Mutations in a minibinder against a bacterial CBS domain-containing protein

The target was a bacterial CBS domain-containing protein.

Target sequence: MGWPALEVKRGSPYPRGMNTTARDIMSAKLIVAKQGMNIEDAVKLLVNNKVTGLPVVDGTGRMVGILSEYDIIARVGREKDLSPALFKDGIPYSTKVESVREDTSLSDILNRFIELKCRRLPVLDASDRLVGIISRRDVMKVLYYRAKLA

Starting binder sequence: DDDDLEELRRLYRRALRAARRGMSRERALRLFRRFNRLALRIMDNSDDEDVDEIVFEMAVQVEDAFERSY

Here is the predicted structure of the unmutated complex.
């Protein structure tokens, strides 16, 4: 275990009812890659949105993986000759998905960021549909405003 | 920039000391708000993932210290 788990103490210094969860923290404006999207279109999403990775969702909105710039670089790097047709291939992506649920507590979210050393955490509903994304900055905003409201 | 990060480290050390020495809750909250505000500014102005990680790790420790002490 890297960092100690953040505990909710009896007599917390924060007002009662400030049980902050992933739903309270997350951004619901989702930029995603569709399963079956070609590499060209995925690169446009990465560049246009200035992100280095995208959640990959299926036709029902269920999260099936994460596409990173590294995944594309690795796919391109396996080719002896770069051909424009390569970019019409379907996206490579990792099916190893790290995520949280809408009701995951702030304390658990902090621990997940530290343990995983990840940039963002997808938020899934009970049906594994992608409903939000949490960044480190989203968490920092919450920490600042919690202290301000207390 | 390096000056902001050094100031953040100074605030970090002050925040941890305040929690250990039993600074009043109100004074501690003002210090923690100041820390968190600077942390946000650094993250907003930096493209460096290592800086983001360092700042975030300090913030988690400050939050843990506040929760444990108050």
């Amino acid at each position: 275990m890297g960092w100690p788990a953040l505990e909710v103490k009896r007599g917390s210094p924060y007002p009662r009812g400030m049980n902050t969860t992933a739903r309270d923290i997350m951004s619901a404006k989702l930029i995603v890659a569709k399963q079956g999207m070609n590499i060209e279109d995925a690169v446009k999403l990465l560049v246009n949105n200035k992100v280095t990775g995208l959640p990959v969702v299926d036709g029902t909105g269920r999260m099936v993986g994460i596409l990173s710039e590294y995944d594309i670089i690795a796919r391109v790097g396996r080719e002896k000759d770069l051909s424009p047709a390569l970019f019409k291939d379907g996206i490579p992506y990792s099916t190893k998905v790290e995520s949280v649920r809408e009701d995951t507590s702030l304390s658990d979210i902090l621990n997940r960021f530290i343990e995983l050393k990840c940039r963002r955490l997808p938020v899934l509903d009970a049906s594994d549909r992608l409903v939000g994304i949490i960044s480190r900055r989203d968490v920092m905003k919450v920490l600042y405003y919690r202290a301000k409201l207390a | 920039d390096d000056d902001d990060l050094e100031e953040l480290r100074r605030l970090y050390r002050r925040a941890l000391r305040a929690a250990r020495r039993g600074m009043s809750r109100e004074r501690a909250l003002r210090l923690f708000r100041r820390f968190n505000r600077l942390a946000l500014r650094i993250m907003d102005n930096s493209d460096d993932e290592d800086v983001d990680e360092i700042v975030f790790e300090m913030a988690v420790q400050v939050e843990d210290a506040f929760e444990r002490s108050y």

All structures were modelled, and every binding outcome is a prediction drawn from those models rather than a measurement.

The first trial made F35H/E63H in the starting binder. F35 had no steady target contact, whereas E63, in helix 3, hydrogen-bonded to target Y14, touched L143 and formed a salt bridge with R146. The variant ranked about the same, so the starting design remained the incumbent. H35 made no steady contact and H63 kept only L143, suggesting that the polar contacts of E63 were dispensable here.

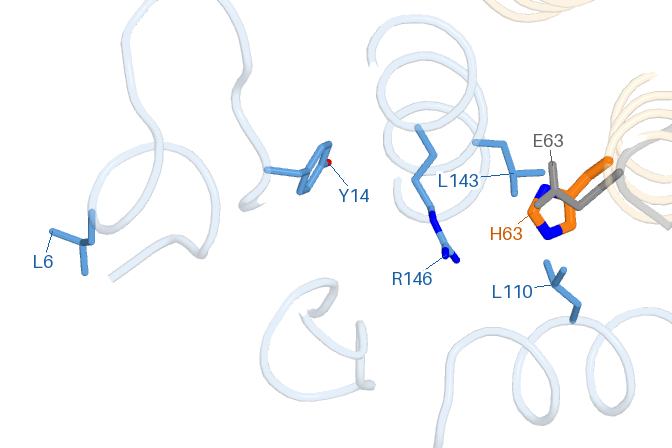
E63H near target Y14, L143 and R146, with the old side chain gray, the new one orange and target residues blue. Here and below, any dashes link polar atoms that lie close in one sampled model; the discussion ignores those that don't recur across predictions.

R33S/E57Q altered a helix 2 arginine that lay against target A147 and K148, hydrogen-bonding to the A147 backbone, and a helix 3 glutamate paired with target K117. The pair was computed to be strongly unfavorable. The binder shifted, S33 lost the hydrogen bond, and Q57 only grazed target I114. Removing polar anchors from both helices probably loosened the fit.

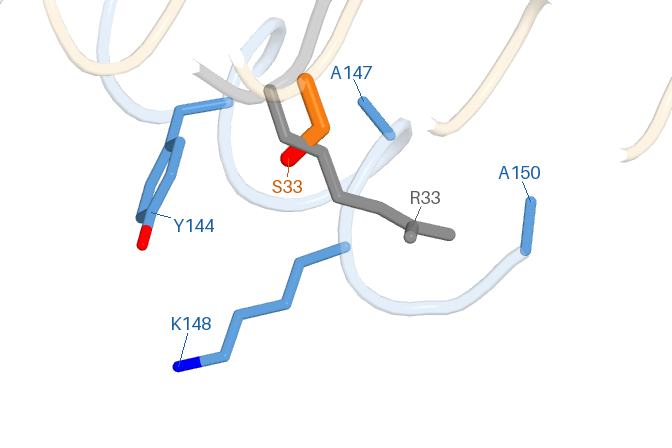
R33S beside target Y144, A147 and K148.

In E49A/R68Y, E49 had formed a salt bridge with target R119, while R68 had scarcely reached target K9. This design ranked worse. Y68 settled against target R10, but that apparently did not make up for an alanine too short and uncharged to engage R119.

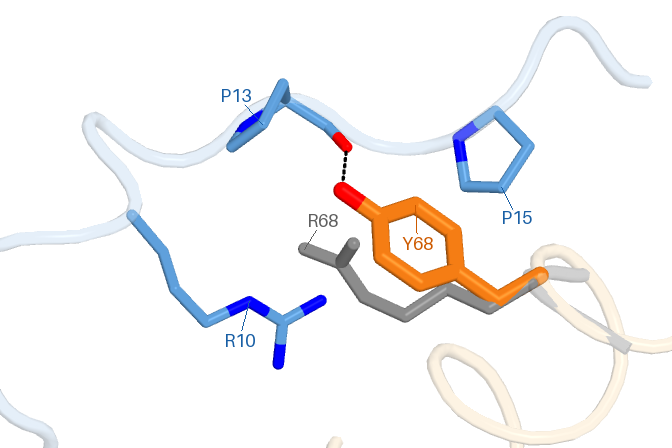
R68Y near target R10, P13 and P15, with the old binder laid onto the new pose.

E49Q/E53L neutralized the glutamates paired with target R119 and K117, respectively. The change was computed to be unfavorable. Q49 still touched R119 and L53 rested on target R136, but both salt bridges were gone, as was one between binder E67 and target R146. Shape alone seemed insufficient on this basic patch.

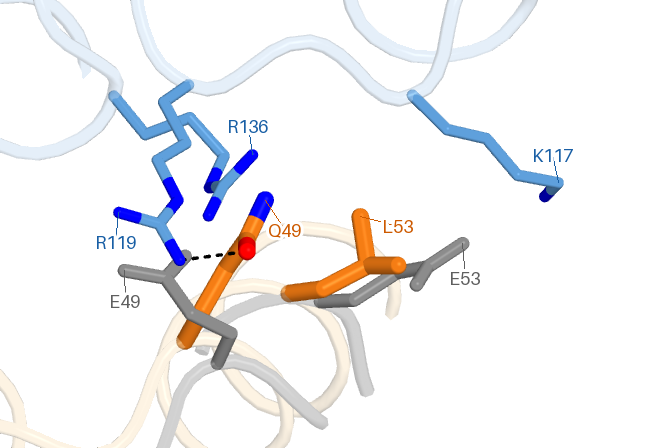
E49Q/E53L among target K117, R119 and R136.

R37V/L40I changed two helix 2 residues that lay on target Y144, with L40 also touching M140 and K141. The variant ranked far worse. No reliable binding arrangement emerged, so contacts could not explain the result, although two β-branched side chains may have suited the helix poorly.

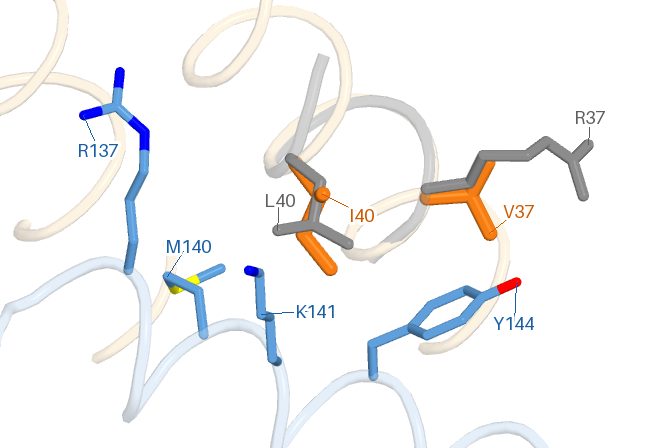
R37V/L40I near target M140, K141 and Y144.

The next trial was M43G/E53Y/F56W/F66D. M43 had covered target R136, R137 and M140, E53 had paired with K117, F56 had nestled among L110, F113, I114, R136 and V139, and F66 had touched P13 and Y14. The set was computed to be highly unfavorable. The binder could not be placed with confidence. Lost packing at 43 and crowding at 56 were plausible but untested causes.

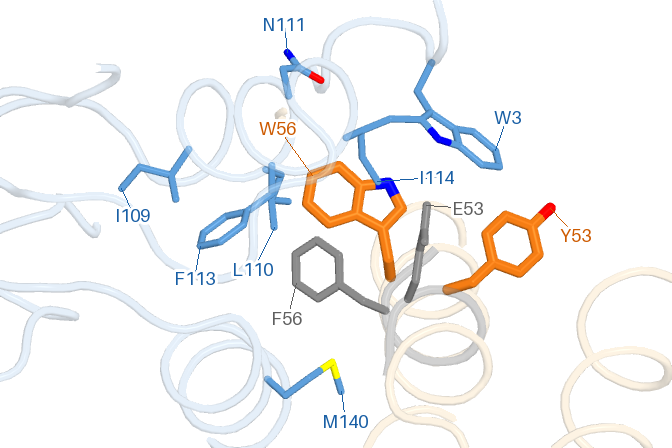
F56W/E53Y near target L110, F113 and I114, with the variant laid onto the earlier design's pose.

E49D/E57Y replaced the binder's partners for target R119 and K117. It ranked worse than the incumbent. D49 bridged both R119 and R136, whereas Y57 gave up the salt bridge and lay on target I114, which binder F56 no longer touched. The tyrosine was therefore the likelier liability.

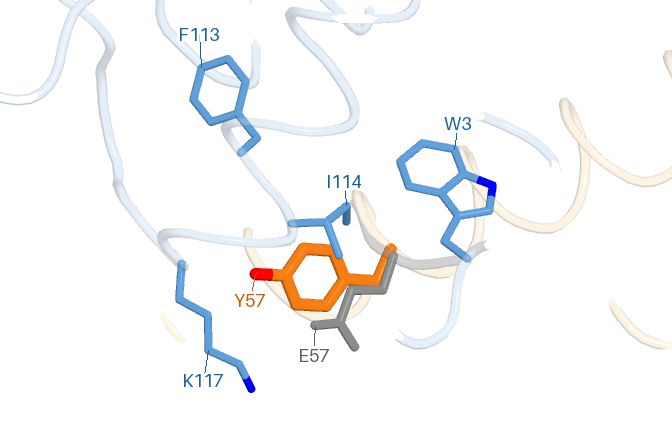
E57Y beside target F113, I114 and K117.

M43F/E53Q changed the methionine lying across target R136, R137 and M140 and the glutamate paired with K117. The pair was computed to be favorable and became the incumbent. F43 kept the same neighbors, and Q53 exchanged its salt bridge for a hydrogen bond to R136. A flat, rigid ring may have covered the methionine and arginine side chains better, though neither mutation was tested alone.

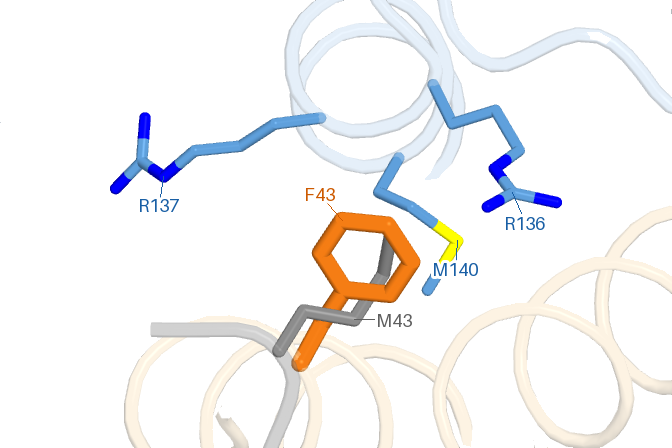
M43F against target R136, R137 and M140.

In R37L/D64R, R37 had rested on target Y144 and D64 had lacked a steady contact. This variant ranked better, and both mutations were carried forward. L37 stayed on Y144, and R64 gained a hydrogen bond to target N111. Leucine plausibly offered the ring a nonpolar, helix-friendly partner, while arginine supplied the reach that aspartate lacked.

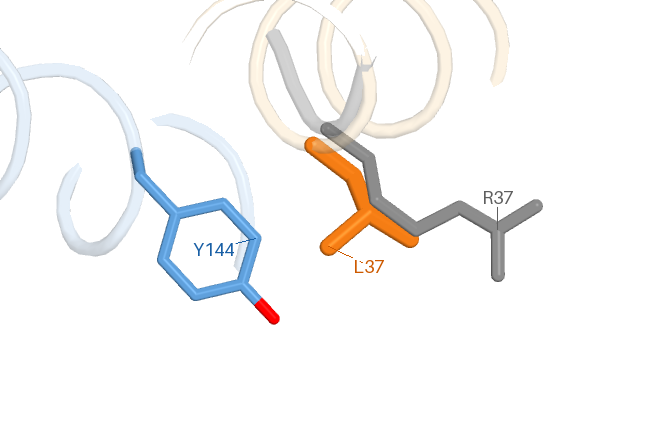
R37L beside target Y144.

F43D/A59Y altered two residues in contact with target M140, of which F43 also covered R136 and R137. The result was computed to be strongly unfavorable. D43 formed a salt bridge with R137 but left M140, while Y59 touched M140 and L143 and hydrogen-bonded to the M140 backbone. Binder E63 and E67 lost the salt bridges they had by then formed with target R16. Lost nonpolar cover and added bulk probably outweighed the new bonds.

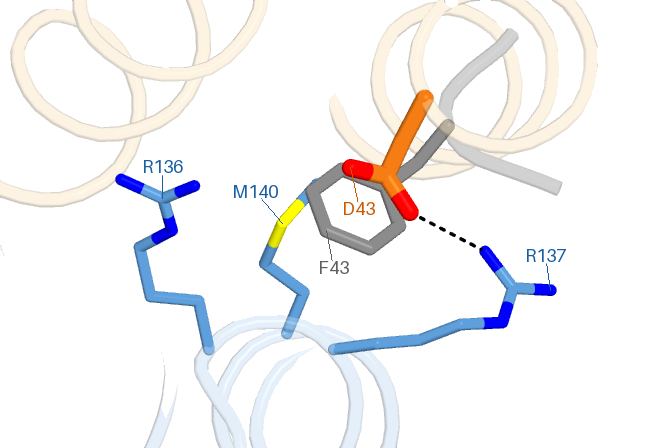
F43D near target R136, R137 and M140.

R25Y/L29I/L40I/E49M followed. R25 had sat near the like-charged target R16, L29 on A147, L40 on M140, K141 and Y144, and E49 had bridged R119 and R136. The design ranked worse. Y25 and I29 lay toward target A150, I40 lost K141, and M49 touched R119 without any charge pairing. Those losses apparently exceeded any relief from repulsion.

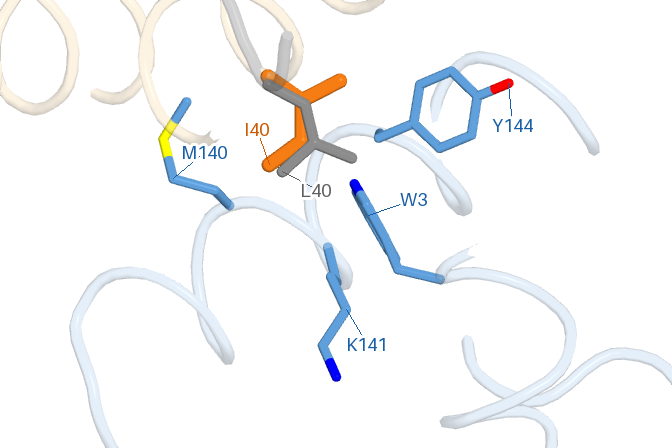
L40I near target M140, K141 and Y144.

In R33Q/N36L/E49D/I54E, R33 had hydrogen-bonded to the backbone of target A147 and K148, N36 had touched Y144 and A147, E49 had bridged R119 and R136, and I54 had no steady contact. The combination was computed to be favorable and became the incumbent. Q33 kept the A147 bond and reached Y144, L36 lay on L143 and Y144, D49 retained both salt bridges, and E54 remained uninvolved. Binder E26 and L29 also reached target L149. A better nonpolar fit along helix 2 was a likely contributor.

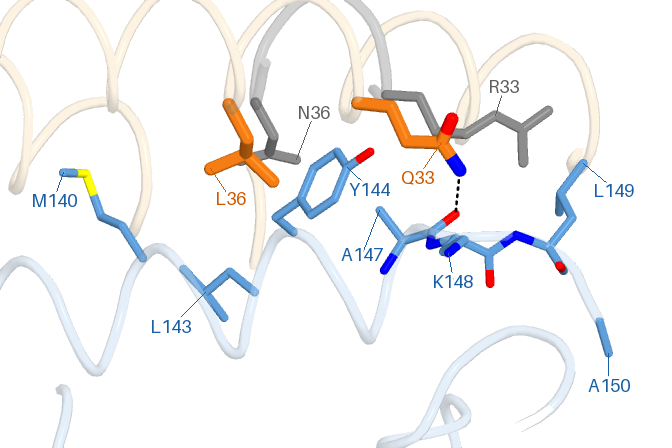
R33Q/N36L against target L143, Y144, A147 and K148.

Q33N/A59I/E63Q/E67D changed the glutamine bonded to target A147, the alanine on M140, and two glutamates that each bridged R16 and R146. It ranked far worse. N33 only brushed target K148, I59 stayed on M140, Q63 kept just L143, and D67 paired with R146 alone. Shorter reach and extra bulk at 59 may have mattered more than the charge at 63, whose earlier removal had been tolerated.

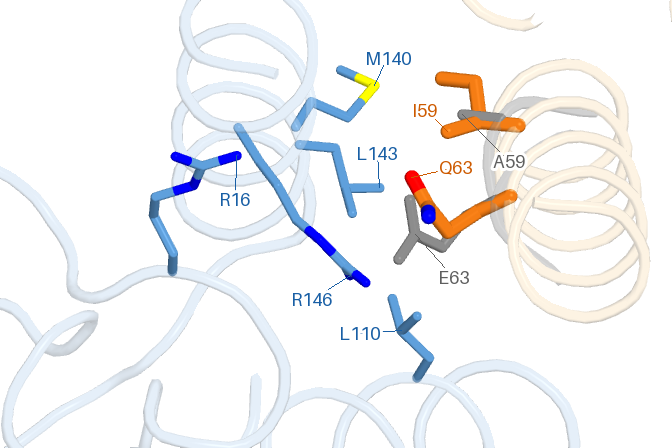
E63Q/A59I near target R16, M140, L143 and R146.

D44L/D49N removed the acids paired with target R137 and with R119 and R136, respectively. This was computed to be unfavorable. L44 lay against R137 and N49 hydrogen-bonded to both of its former partners. Because the same arginines were still contacted, lost charge was the likely cause.

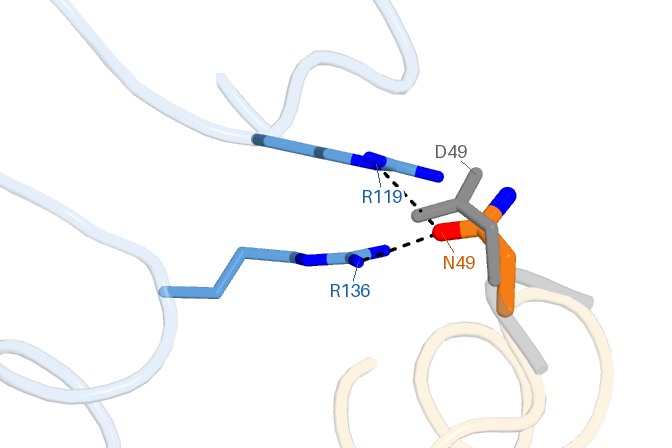
D49N beside target R119 and R136.

Next came E26W/L36Q/L40F/F56R. E26 had touched target L149, L36 had lain on L143 and Y144, L40 on R137, M140 and K141, and F56 on F113, I114, R136 and V139. The variant ranked far worse. The model found no dependable placement. Putting polar groups on two nonpolar patches, including an arginine beside R136, was a plausible reason.

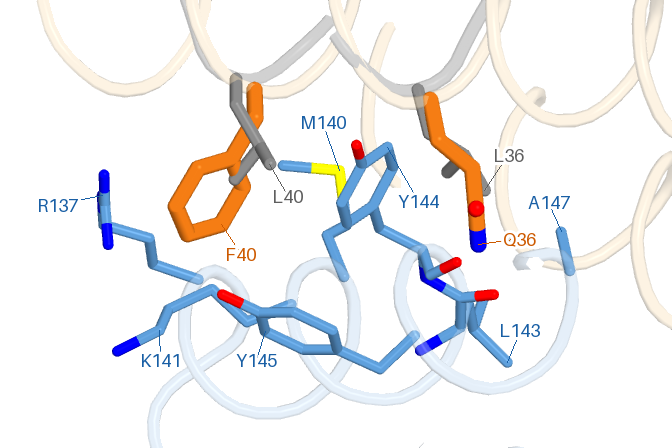
L40F/L36Q near target M140, K141, L143 and Y144, with the variant laid onto the earlier design's pose.

In F32Y/L40F/F43L/D44E, F32 had touched target A147, L40 and F43 had shared R137 and M140, and D44 had paired with R137. The set was computed to be unfavorable. Y32 and E44 preserved their contacts, but F40 left R137 and M140 for target W3 and K141, and L43 kept only M140. Exchanging the ring and the leucine apparently thinned the central packing.

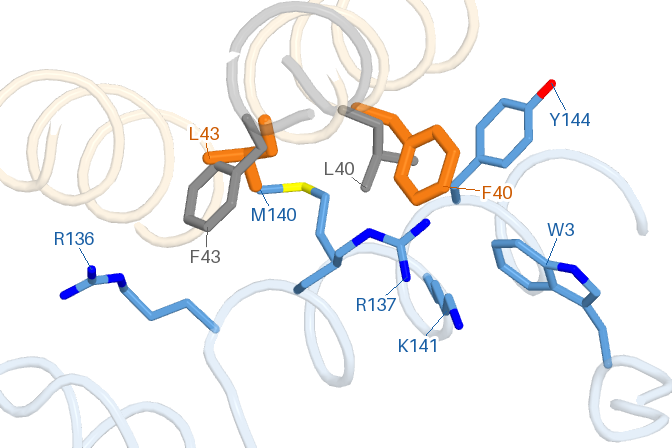
L40F/F43L among target W3, R136, R137, M140 and K141.

D44N/E57D/A59N/E67D altered the acids paired with target R137, with K117, and with R16 and R146, along with the alanine on M140. The design ranked far worse. N44 kept a hydrogen bond to R137, D57 touched only I114, N59 hardly met the target, and D67 lost steady contact. The shorter acids probably could not reach their partners, and asparagine seemed ill suited to the nonpolar spot at 59.

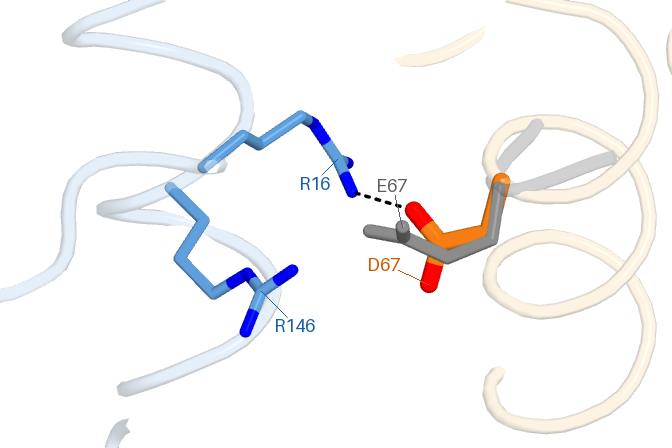
E67D near target R16 and R146.

F43Y/V55I modified two residues on target M140, with F43 also covering R136 and R137. It ranked level with the incumbent and was not kept. Y43 hydrogen-bonded to R136 and I55 stayed on M140, while binder Q33 lost its hold on target A147. The gains and losses may have cancelled.

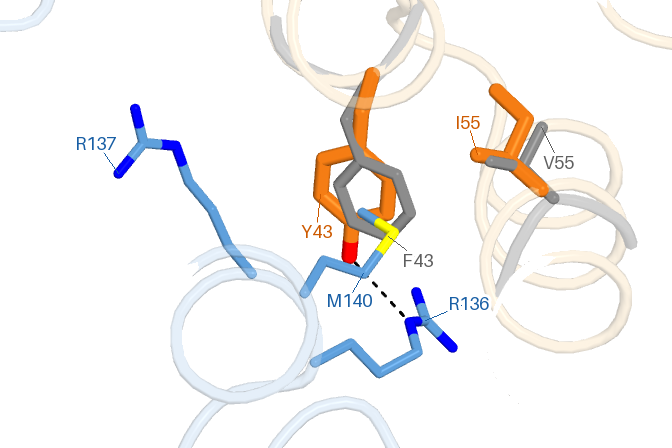
F43Y/V55I against target R136, R137 and M140.

The best design carried R33Q/N36L/R37L/M43F/E49D/E53Q/I54E/D64R. It ranked far better than the starting binder and had a confidently predicted interface.

Final binder sequence: DDDDLEELRRLYRRALRAARRGMSRERALRLFQRFLLLALRIFDNSDDDDVDQEVFEMAVQVERAFERSY

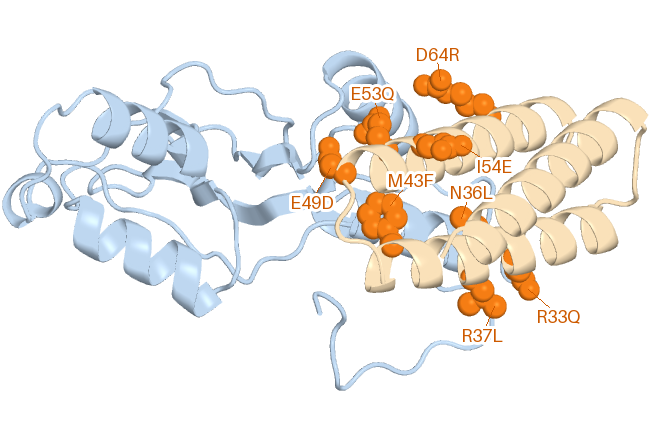
The final complex, with the target pale blue, the binder pale orange and the side chains that differ from the start as orange spheres.

Although mutations were only tested in groups, the predictions favored a nonpolar center with an acidic rim. On binder helix 2, they favored leucines at 36, 37 and 40 against target M140, L143 and Y144, an aromatic ring at 43 over R136, R137 and M140, and a side chain at 33 long enough to hydrogen-bond to the A147 backbone. On helix 3, the best design retained F56 and V60 on the patch around target I114 and a small alanine at 59 against M140.

At the rim, the predictions favored acids at binder positions 44 and 49 for target R137, R119 and R136, and full-length glutamates at 57 for K117 and at 67 for R16 and R146. Binder Q53 and R64 added hydrogen bonds to target R136 and N111, while the charge at 53 and 63 appeared less essential. The changes to avoid, judging by the designs that ranked worse, were neutralizing 44 or 49, shortening 33, 57 or 67, replacing L40 or F56, enlarging A59, and removing the ring at 43.